The site on this target sets a mixed chemical problem: helices and loops present leucine, isoleucine, methionine and valine side chains, while several acidic residues and a lysine sit among them. A binder has to cover the greasy surface without stranding those charges. The target is a putative addiction module antidote protein from Desulfovibrio sp. An276, and the sequence used may be only one of its domains. The binder is an antibody Fv, made of VH and VL. None of these molecules was ever made or assayed; the structures and the effects on binding are all computed.

Target sequence: MCKVMKQLAVLDMADLLENEEIMAGYLSEIVATGDSDLVLSAICDIVRAKGMAAIASEAGLSREALDAALSPGAPPDLALVLQLLRAFGLKLLVAPA

Starting Fv: VH: EVQLQQSGAELVRPGALVKLSCKASGFSFSIAFMHWVKQRPEQGLELIGWIFVGVGYTIYDPKFQDKASITADTSSNTAYLQLSSLTSEDTAVYYCARSLPFFNFYWGQGTTLTVSS VL: DIKMTQSPSSMSASLGESVTITCKASRDIDNVLSWYQQKPWKSPKTLIYYASRLADGVPSRFSGSGSGQDYSLTISSLESDDTATYYCLQNLELPQTFGSGTKLELK

This is the structural model for those sequences.
Amino acid sequence: MCKVMKQLAVLDMADLLENEEIMAGYLSEIVATGDSDLVLSAICDIVRAKGMAAIASEAGLSREALDAALSPGAPPDLALVLQLLRAFGLKLLVAPA
Amino acid sequence: EVQLQQSGAELVRPGALVKLSCKASGFSFSIAFMHWVKQRPEQGLELIGWIFVGVGYTIYDPKFQDKASITADTSSNTAYLQLSSLTSEDTAVYYCARSLPFFNFYWGQGTTLTVSS
Amino acid sequence: DIKMTQSPSSMSASLGESVTITCKASRDIDNVLSWYQQKPWKSPKTLIYYASRLADGVPSRFSGSGSGQDYSLTISSLESDDTATYYCLQNLELPQTFGSGTKLELK
């Protein structure tokens, strides 16, 4: 089960992430919080929006392996995060605070 | 920095329609949840509804479903609250507020609406 | 609808003391709760979101705690500037609902 930060019960962020511009803005604002649990939850939202199977294939993982790696309690994996950003068609930029 | 600048006070007659505005800056407007909140004198806060700006998805409290219309204009970074068929019960201060999905609200200064015959 | 029962409705306290304000939800809200401060004639200001996370620029003497149905805001080392009305808000279910408020006055 992919990590998901609880939000409004009626709201699934994956349904609102209709394009890469929205995905990039969303993830950027969450990264700015400095909270790794929120960041992983946002990554999960994007994986579900783009399709678990498609992203798993792009990352060289089975769907089950990707789901397990993003599960609650799975150890953080920076290499996986960078791999997923590339699969999303996103790049990481840093700016002064 | 996040800034929400709301339009000025309104004095209107019963039965009229009013459109309040909330101009946003300092954040990505397209990924924001823009909320509207009503506060009557000596009463608490009531959430009217919100819009997720990037796709225009709106949610209303059922109490306001037939009273309020929430829109946003990405070209001007402005959210709007339209209130119709005004009565004295609509006299209140109206706040806009920005949140991300985790509901850390940033509030505008409020707009006073007075509905008087 | 989730009812938010906030208590006390009002209180007075002395400078330097600590106070605790509570909100009880009618159902489990999974920490999807925020706390706001509203000074007279001003807009609300976010203090705490997601039950315990401190909003930017809020002094650490404000803290939030709780889980399930029971949540608290604690204000330590009270200052005269803390005179305000405090509200909780649950954001788990529609309609999102505010507590009725707690008016805090410093002696």

Residues are numbered sequentially along each chain. In the starting model, Phe33, Phe52 and Tyr57 of VH all packed against target Leu16, with Phe33 also reaching Leu11 and Met13. VH Ile31 lay on Ile22, Gly25, Tyr26 and Glu29 of the target. From VL, Asp30 and Arg53 formed salt bridges with target Lys6 and Asp35, and Leu92 paired backbone to backbone with Ala9. This Fv was the first reference; each variant was built on the reference of its moment.

The first variant combined VH Ser30Ala with VL Arg53Lys, and its predicted affinity was essentially unchanged, so the reference stayed. Residue 30 had no steady target contact before or after. Lys53 kept the salt bridge to target Asp35 and also packed on Asp35 and Leu38, which probably reflects the positive charge common to both side chains.

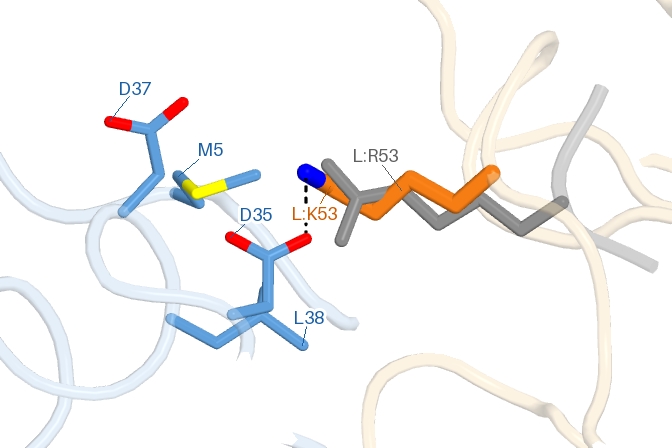
VL Arg53Lys, with the old side chain in gray, the new one in orange, and target Met5, Asp35, Asp37 and Leu38 in blue. Only one of the repeated predictions is pictured each time, with dashes for its possible hydrogen bonds; the description keeps to bonds found in a majority of the models.

VH Ile31Val, in CDR-H1, was tested alone. The modelled interface improved, and this variant became the reference. Val31 still packed on target Ile22, Gly25 and Tyr26 but gave up Glu29. Nearby, VH Ser28 picked up packing and a backbone hydrogen bond to that same Glu29, and VH Tyr57 reached Leu11. The slightly smaller side chain may have let the loop settle closer to Glu29.

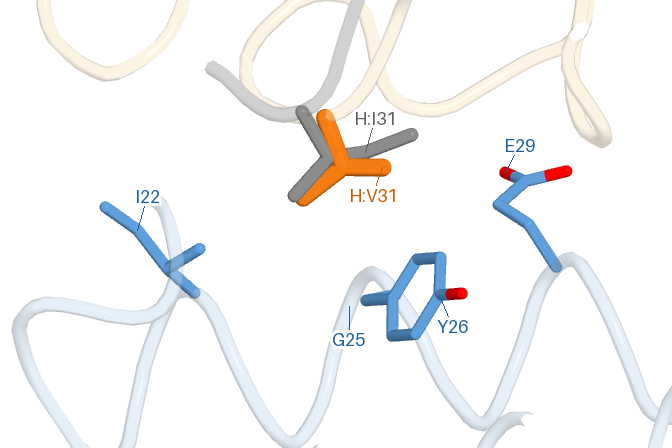
VH Ile31Val beside target Ile22, Gly25, Tyr26 and Glu29.

VH Gly54Leu and VL Val32Leu came next as a pair, predicted to diminish binding severely; the reference was kept. Leu54, in CDR-H2, packed on target Ile22, which Gly54 had only grazed, but VH Val31 lost its own hold on Ile22. In CDR-L1, Leu32 made only marginal contact with Lys6, Gln7 and Ala9, where Val32 had packed on Lys6, and VL Asp30 stopped packing on Lys6. Added bulk is a plausible cause, though the pair does not show at which position.

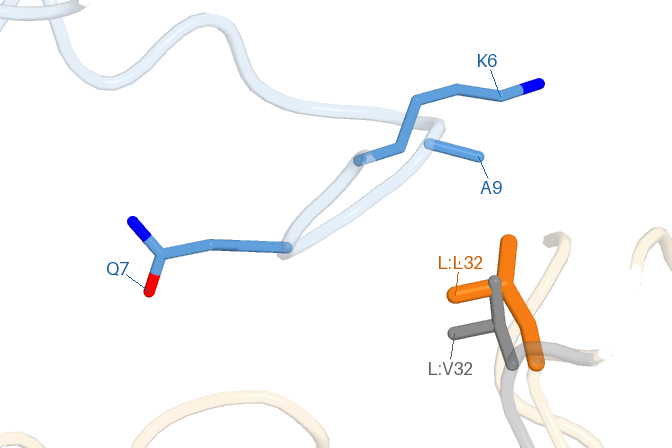
VL Val32Leu near target Lys6, Gln7 and Ala9.

In CDR-H3, VH Phe102Met left the predicted affinity about where it was, and the reference did not change. Phe102 had packed on target Gln7 and Leu8; Met102 covered Met5, Lys6, Gln7 and Leu38 instead, while VH Tyr57 lost Leu11. Both side chains are large and hydrophobic, which may be why one could stand in for the other.

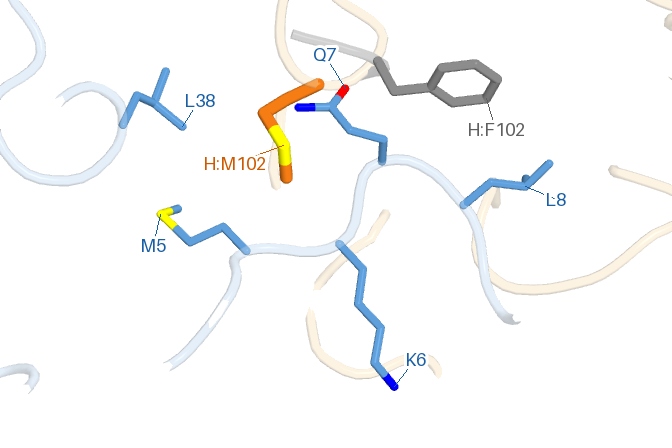
VH Phe102Met with target Met5, Lys6, Gln7, Leu8 and Leu38.

The next variant carried two CDR-H2 substitutions, VH Phe52His and Gly54Pro. Its modelled interface deteriorated, and the reference stood. His52 kept target Leu16 but lost Ile22, while Pro54 gained Ile22. Elsewhere in VH, Ser28 lost both its contacts with Glu29 and Val31 lost Ile22; VL Leu92 gained packing on Ala9. Histidine is smaller and more polar than phenylalanine, so it probably suited this greasy patch less well, but Pro54 may share the blame.

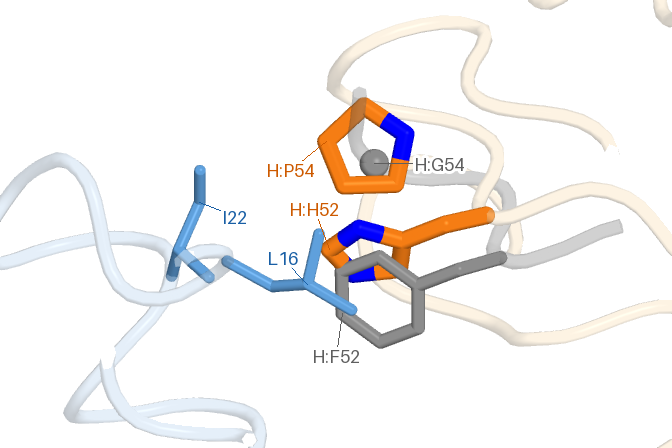
VH Phe52His and Gly54Pro near target Leu16 and Ile22.

VH Phe33Val and Phe52Pro, made together, were predicted to weaken binding drastically, and the variant was not carried forward. Phe33 had packed on target Leu11, Met13 and Leu16, and Phe52 on Leu16 and Ile22; neither replacement kept a steady contact. Ser28 of VH and Asp30 of VL also lost packing, on Glu29 and Lys6 respectively. The likely reason is that two large aromatic surfaces were removed from a hydrophobic patch at once.

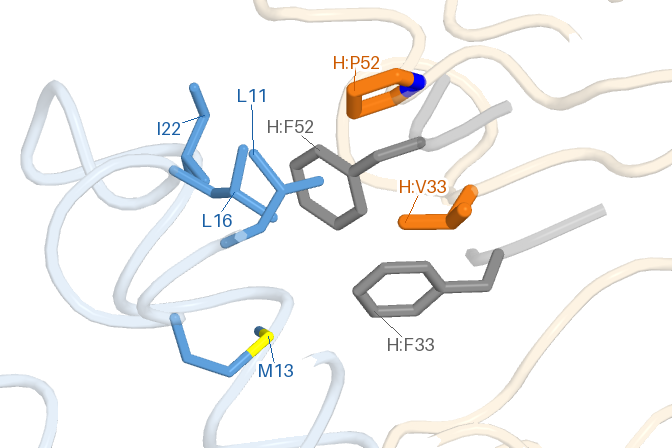
VH Phe33Val and Phe52Pro, with target Leu11, Met13, Leu16 and Ile22.

With VH Phe27Gly there was no real change in predicted affinity, and the reference remained. Both residues only skirted target Glu29, so little was at stake at this position. On the VL side, Tyr49 lost a hydrogen bond to Asp35 and Arg53 its packing on Asp37, while Leu92 gained Ala9.

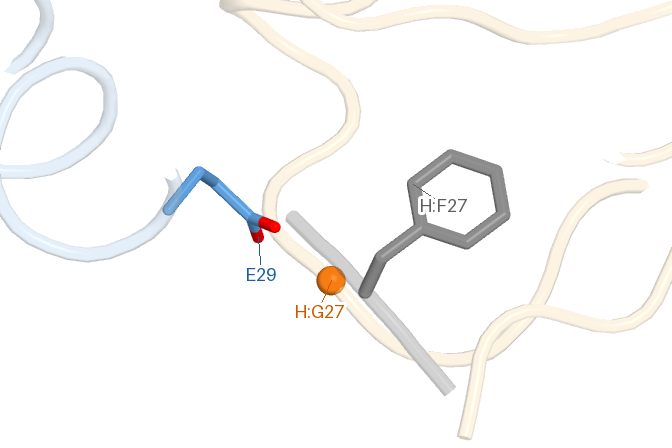
VH Phe27Gly near target Glu29.

VH Phe52Met was then paired with VL Val32Glu, a variant predicted to diminish binding; the reference held. Met52 kept target Leu16 but not Ile22. Glu32 packed on Lys6, as Val32 had, and its side chain added a hydrogen bond to the backbone of Leu8. Three other contacts disappeared: VH Ser28 with Glu29, VH Tyr57 with Leu11 and VL Asp30 with Lys6. The new hydrogen bond evidently did not make up for the losses, though the pair cannot say which substitution cost more.

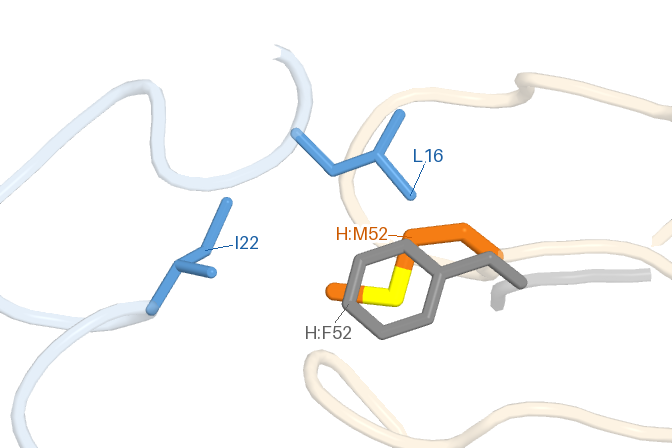
VH Phe52Met near target Leu16 and Ile22.

VH Val55His and Leu100Trp were made together, and the modelled interface deteriorated sharply, leaving the reference in place. His55 kept target Glu18 and added Leu16. Trp100 retained Tyr26 and Glu29 but lost Ile30. Around them, VH Ser28 lost its packing and backbone hydrogen bond to Glu29, and Val31 lost Tyr26, while VL Leu92 gained Ala9. Tryptophan is much bulkier than leucine and may have disturbed its neighbors, but this remains a guess.

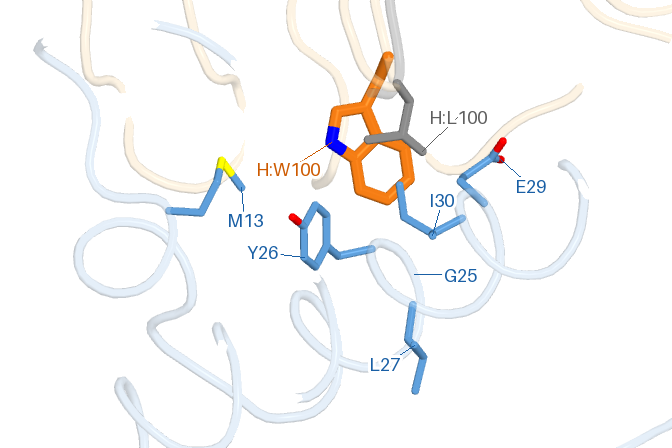
VH Leu100Trp among target Met13, Gly25, Tyr26, Leu27, Glu29 and Ile30.

VH Ser28Asn and Pro101Gly formed the following variant, which was predicted to boost binding and became the new reference. Asn28 made the same contacts with target Glu29 as Ser28 had, packing and a backbone hydrogen bond. Gly101 gave up Pro101's packing on Ile30 and Leu38, and VH Arg98 lost a salt bridge with Glu29. The one gain was a hydrogen bond from the side chain of VL Tyr50 to the backbone of Lys6. These contacts do not clearly explain the improvement, nor can it be assigned to either substitution.

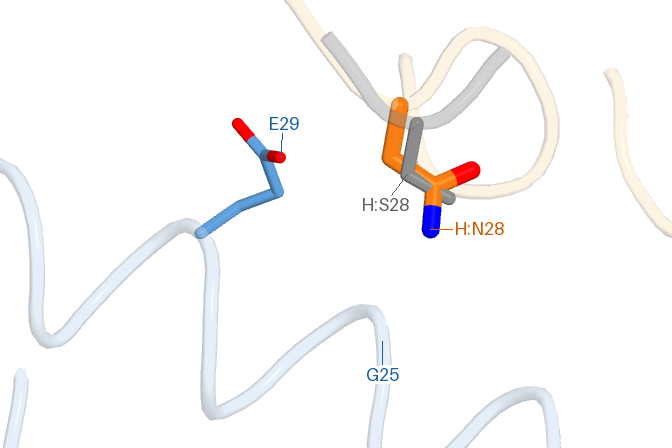
VH Ser28Asn beside target Gly25 and Glu29.

Position 28 changed again in VH Asn28Arg, alongside VL Tyr49Gly. Predicted affinity held level, so the reference was retained. Arg28 kept both contacts with target Glu29 and added packing on Gly25. Gly49 lost Tyr49's hydrogen bond to Asp35 and its packing on Leu38. A gain from placing a positive charge near Glu29 may have been offset by the loss of the tyrosine, but the two effects were not separated.

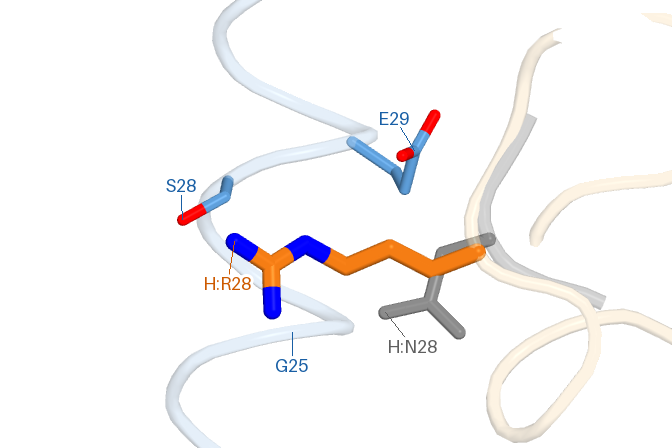
VH Asn28Arg near target Gly25, Ser28 and Glu29.

The variant with VH Gly54Ala and VL Leu92Tyr had the better modelled interface and replaced the reference. Ala54 packed on target Ile22, which Gly54 had barely met. Tyr92, in CDR-L3, kept packing on Lys6 and the backbone pairing with Ala9, and now packed on Ala9 too. VL Val32 gained Gln7, while VH Trp50 lost Leu8. Modest added surface at both sites fits the result, although the pair does not reveal how much each contributed.

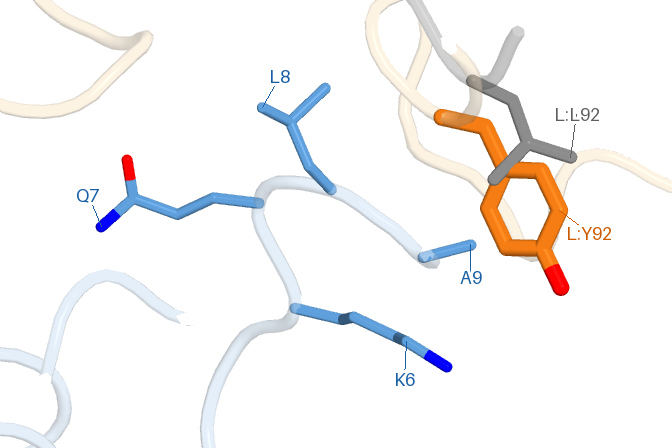
VL Leu92Tyr near target Lys6, Gln7, Leu8 and Ala9.

VH Asn28Asp and VL Tyr50Arg followed, and predicted affinity decreased; the reference was unchanged. Asp28 preserved the packing and backbone hydrogen bond to target Glu29. Arg50 lost Tyr50's packing on Met5, but its side chain hydrogen-bonded to the backbone of Lys6. VH Tyr57 lost Leu11, and VH Phe102 its backbone hydrogen bond to Gln7. Each substitution put a charge near a target residue of like charge, Glu29 or Lys6, which may have contributed.

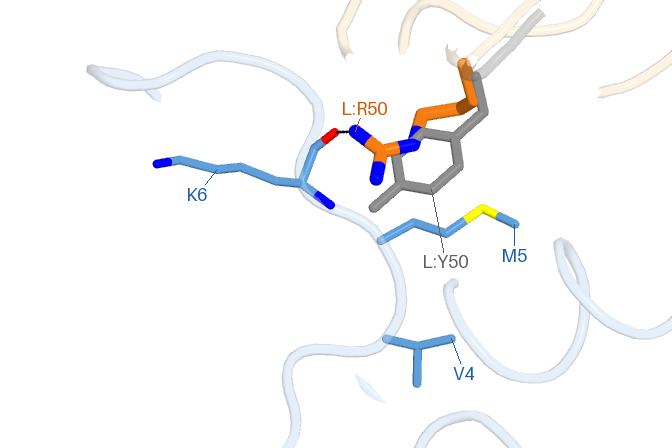
VL Tyr50Arg with target Val4, Met5 and Lys6.

VH Phe27Glu, a single substitution, was predicted to diminish binding, and the reference stayed. Like Phe27, Glu27 only brushed target Glu29. Neighboring Asn28 exchanged its backbone hydrogen bond to Glu29 for a different hydrogen bond to the same residue. Since glycine had been tolerated here, the negative charge close to Glu29 is a more likely culprit than the missing aromatic ring.

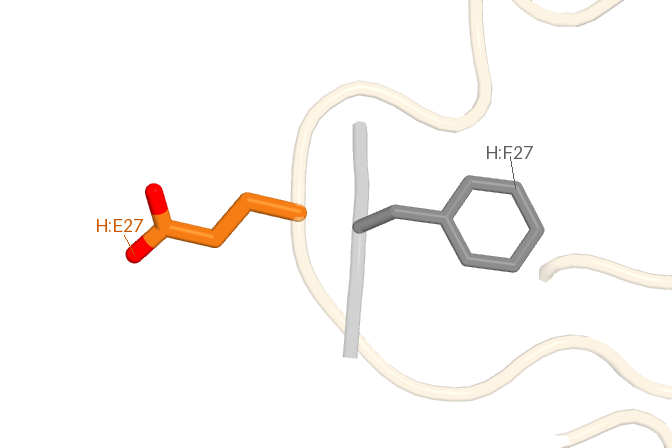
VH Phe27Glu, with the old binder laid onto the new pose and no target residue close enough to be drawn.

VH Phe52Met returned, this time with VH Phe102Gln, and the modelled interface became far worse, so the reference was not replaced. Met52 held target Leu16 but lost Met13 and Ile22. Gln102 kept the backbone hydrogen bond and packing on Gln7 and added a side-chain hydrogen bond to it, but lost Leu8. VH Trp50 gained Leu8. Trading hydrophobic surface for polarity probably hurt, since methionine alone had been tolerated at position 102.

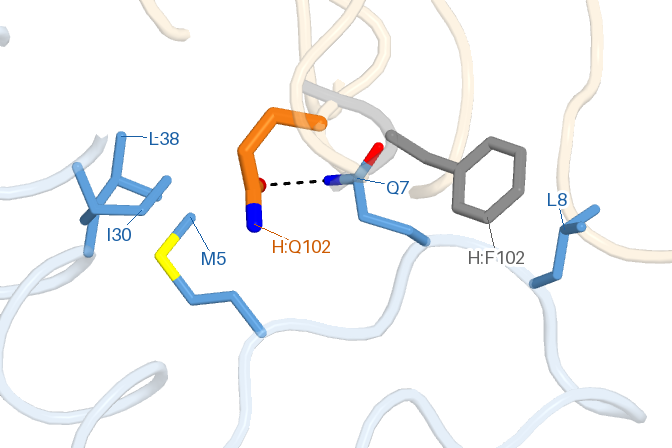
VH Phe102Gln with target Met5, Gln7, Leu8, Ile30 and Leu38.

The best design overall was therefore the variant with Gly54Ala and Leu92Tyr. It carried Ser28Asn, Ile31Val, Gly54Ala and Pro101Gly in VH and Leu92Tyr in VL, and its predicted affinity was far above that of the starting Fv, with a confidently modelled interface.

Final Fv: VH: EVQLQQSGAELVRPGALVKLSCKASGFNFSVAFMHWVKQRPEQGLELIGWIFVAVGYTIYDPKFQDKASITADTSSNTAYLQLSSLTSEDTAVYYCARSLGFFNFYWGQGTTLTVSS VL: DIKMTQSPSSMSASLGESVTITCKASRDIDNVLSWYQQKPWKSPKTLIYYASRLADGVPSRFSGSGSGQDYSLTISSLESDDTATYYCLQNYELPQTFGSGTKLELK

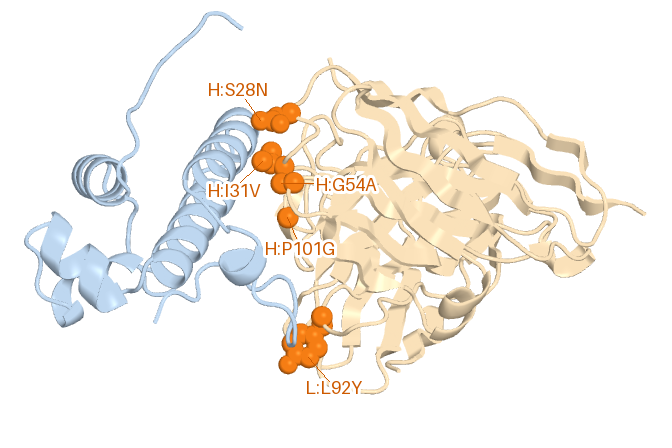
The whole final complex, target in pale blue and binder in pale orange, with the side chains that differ from the start shown as orange spheres.

For this target, the predictions favored a hydrophobic core from VH. Phe33 and Phe52 covered Met13 and Leu16, with Phe52 also on Ile22; every variant that replaced Phe52 was predicted to be worse, though always with a second substitution present. Position 102 wanted a large hydrophobic side chain, Phe or Met, over Gln7 and its neighbors. Valine suited position 31, and alanine looked suitable at 54, where variants with leucine or proline fared worse.

Near target Glu29, the predictions advised against acidic residues at VH 27 and, less certainly, at 28, where asparagine was part of an improved pair. In VL, a positive charge at 53 suited the acidic Asp35 and Asp37, and Tyr92 appeared helpful over Lys6 and Ala9. Tyr50 was better left in place than exchanged for arginine, and Val32 better kept than enlarged or charged, although both of those lessons came from paired substitutions.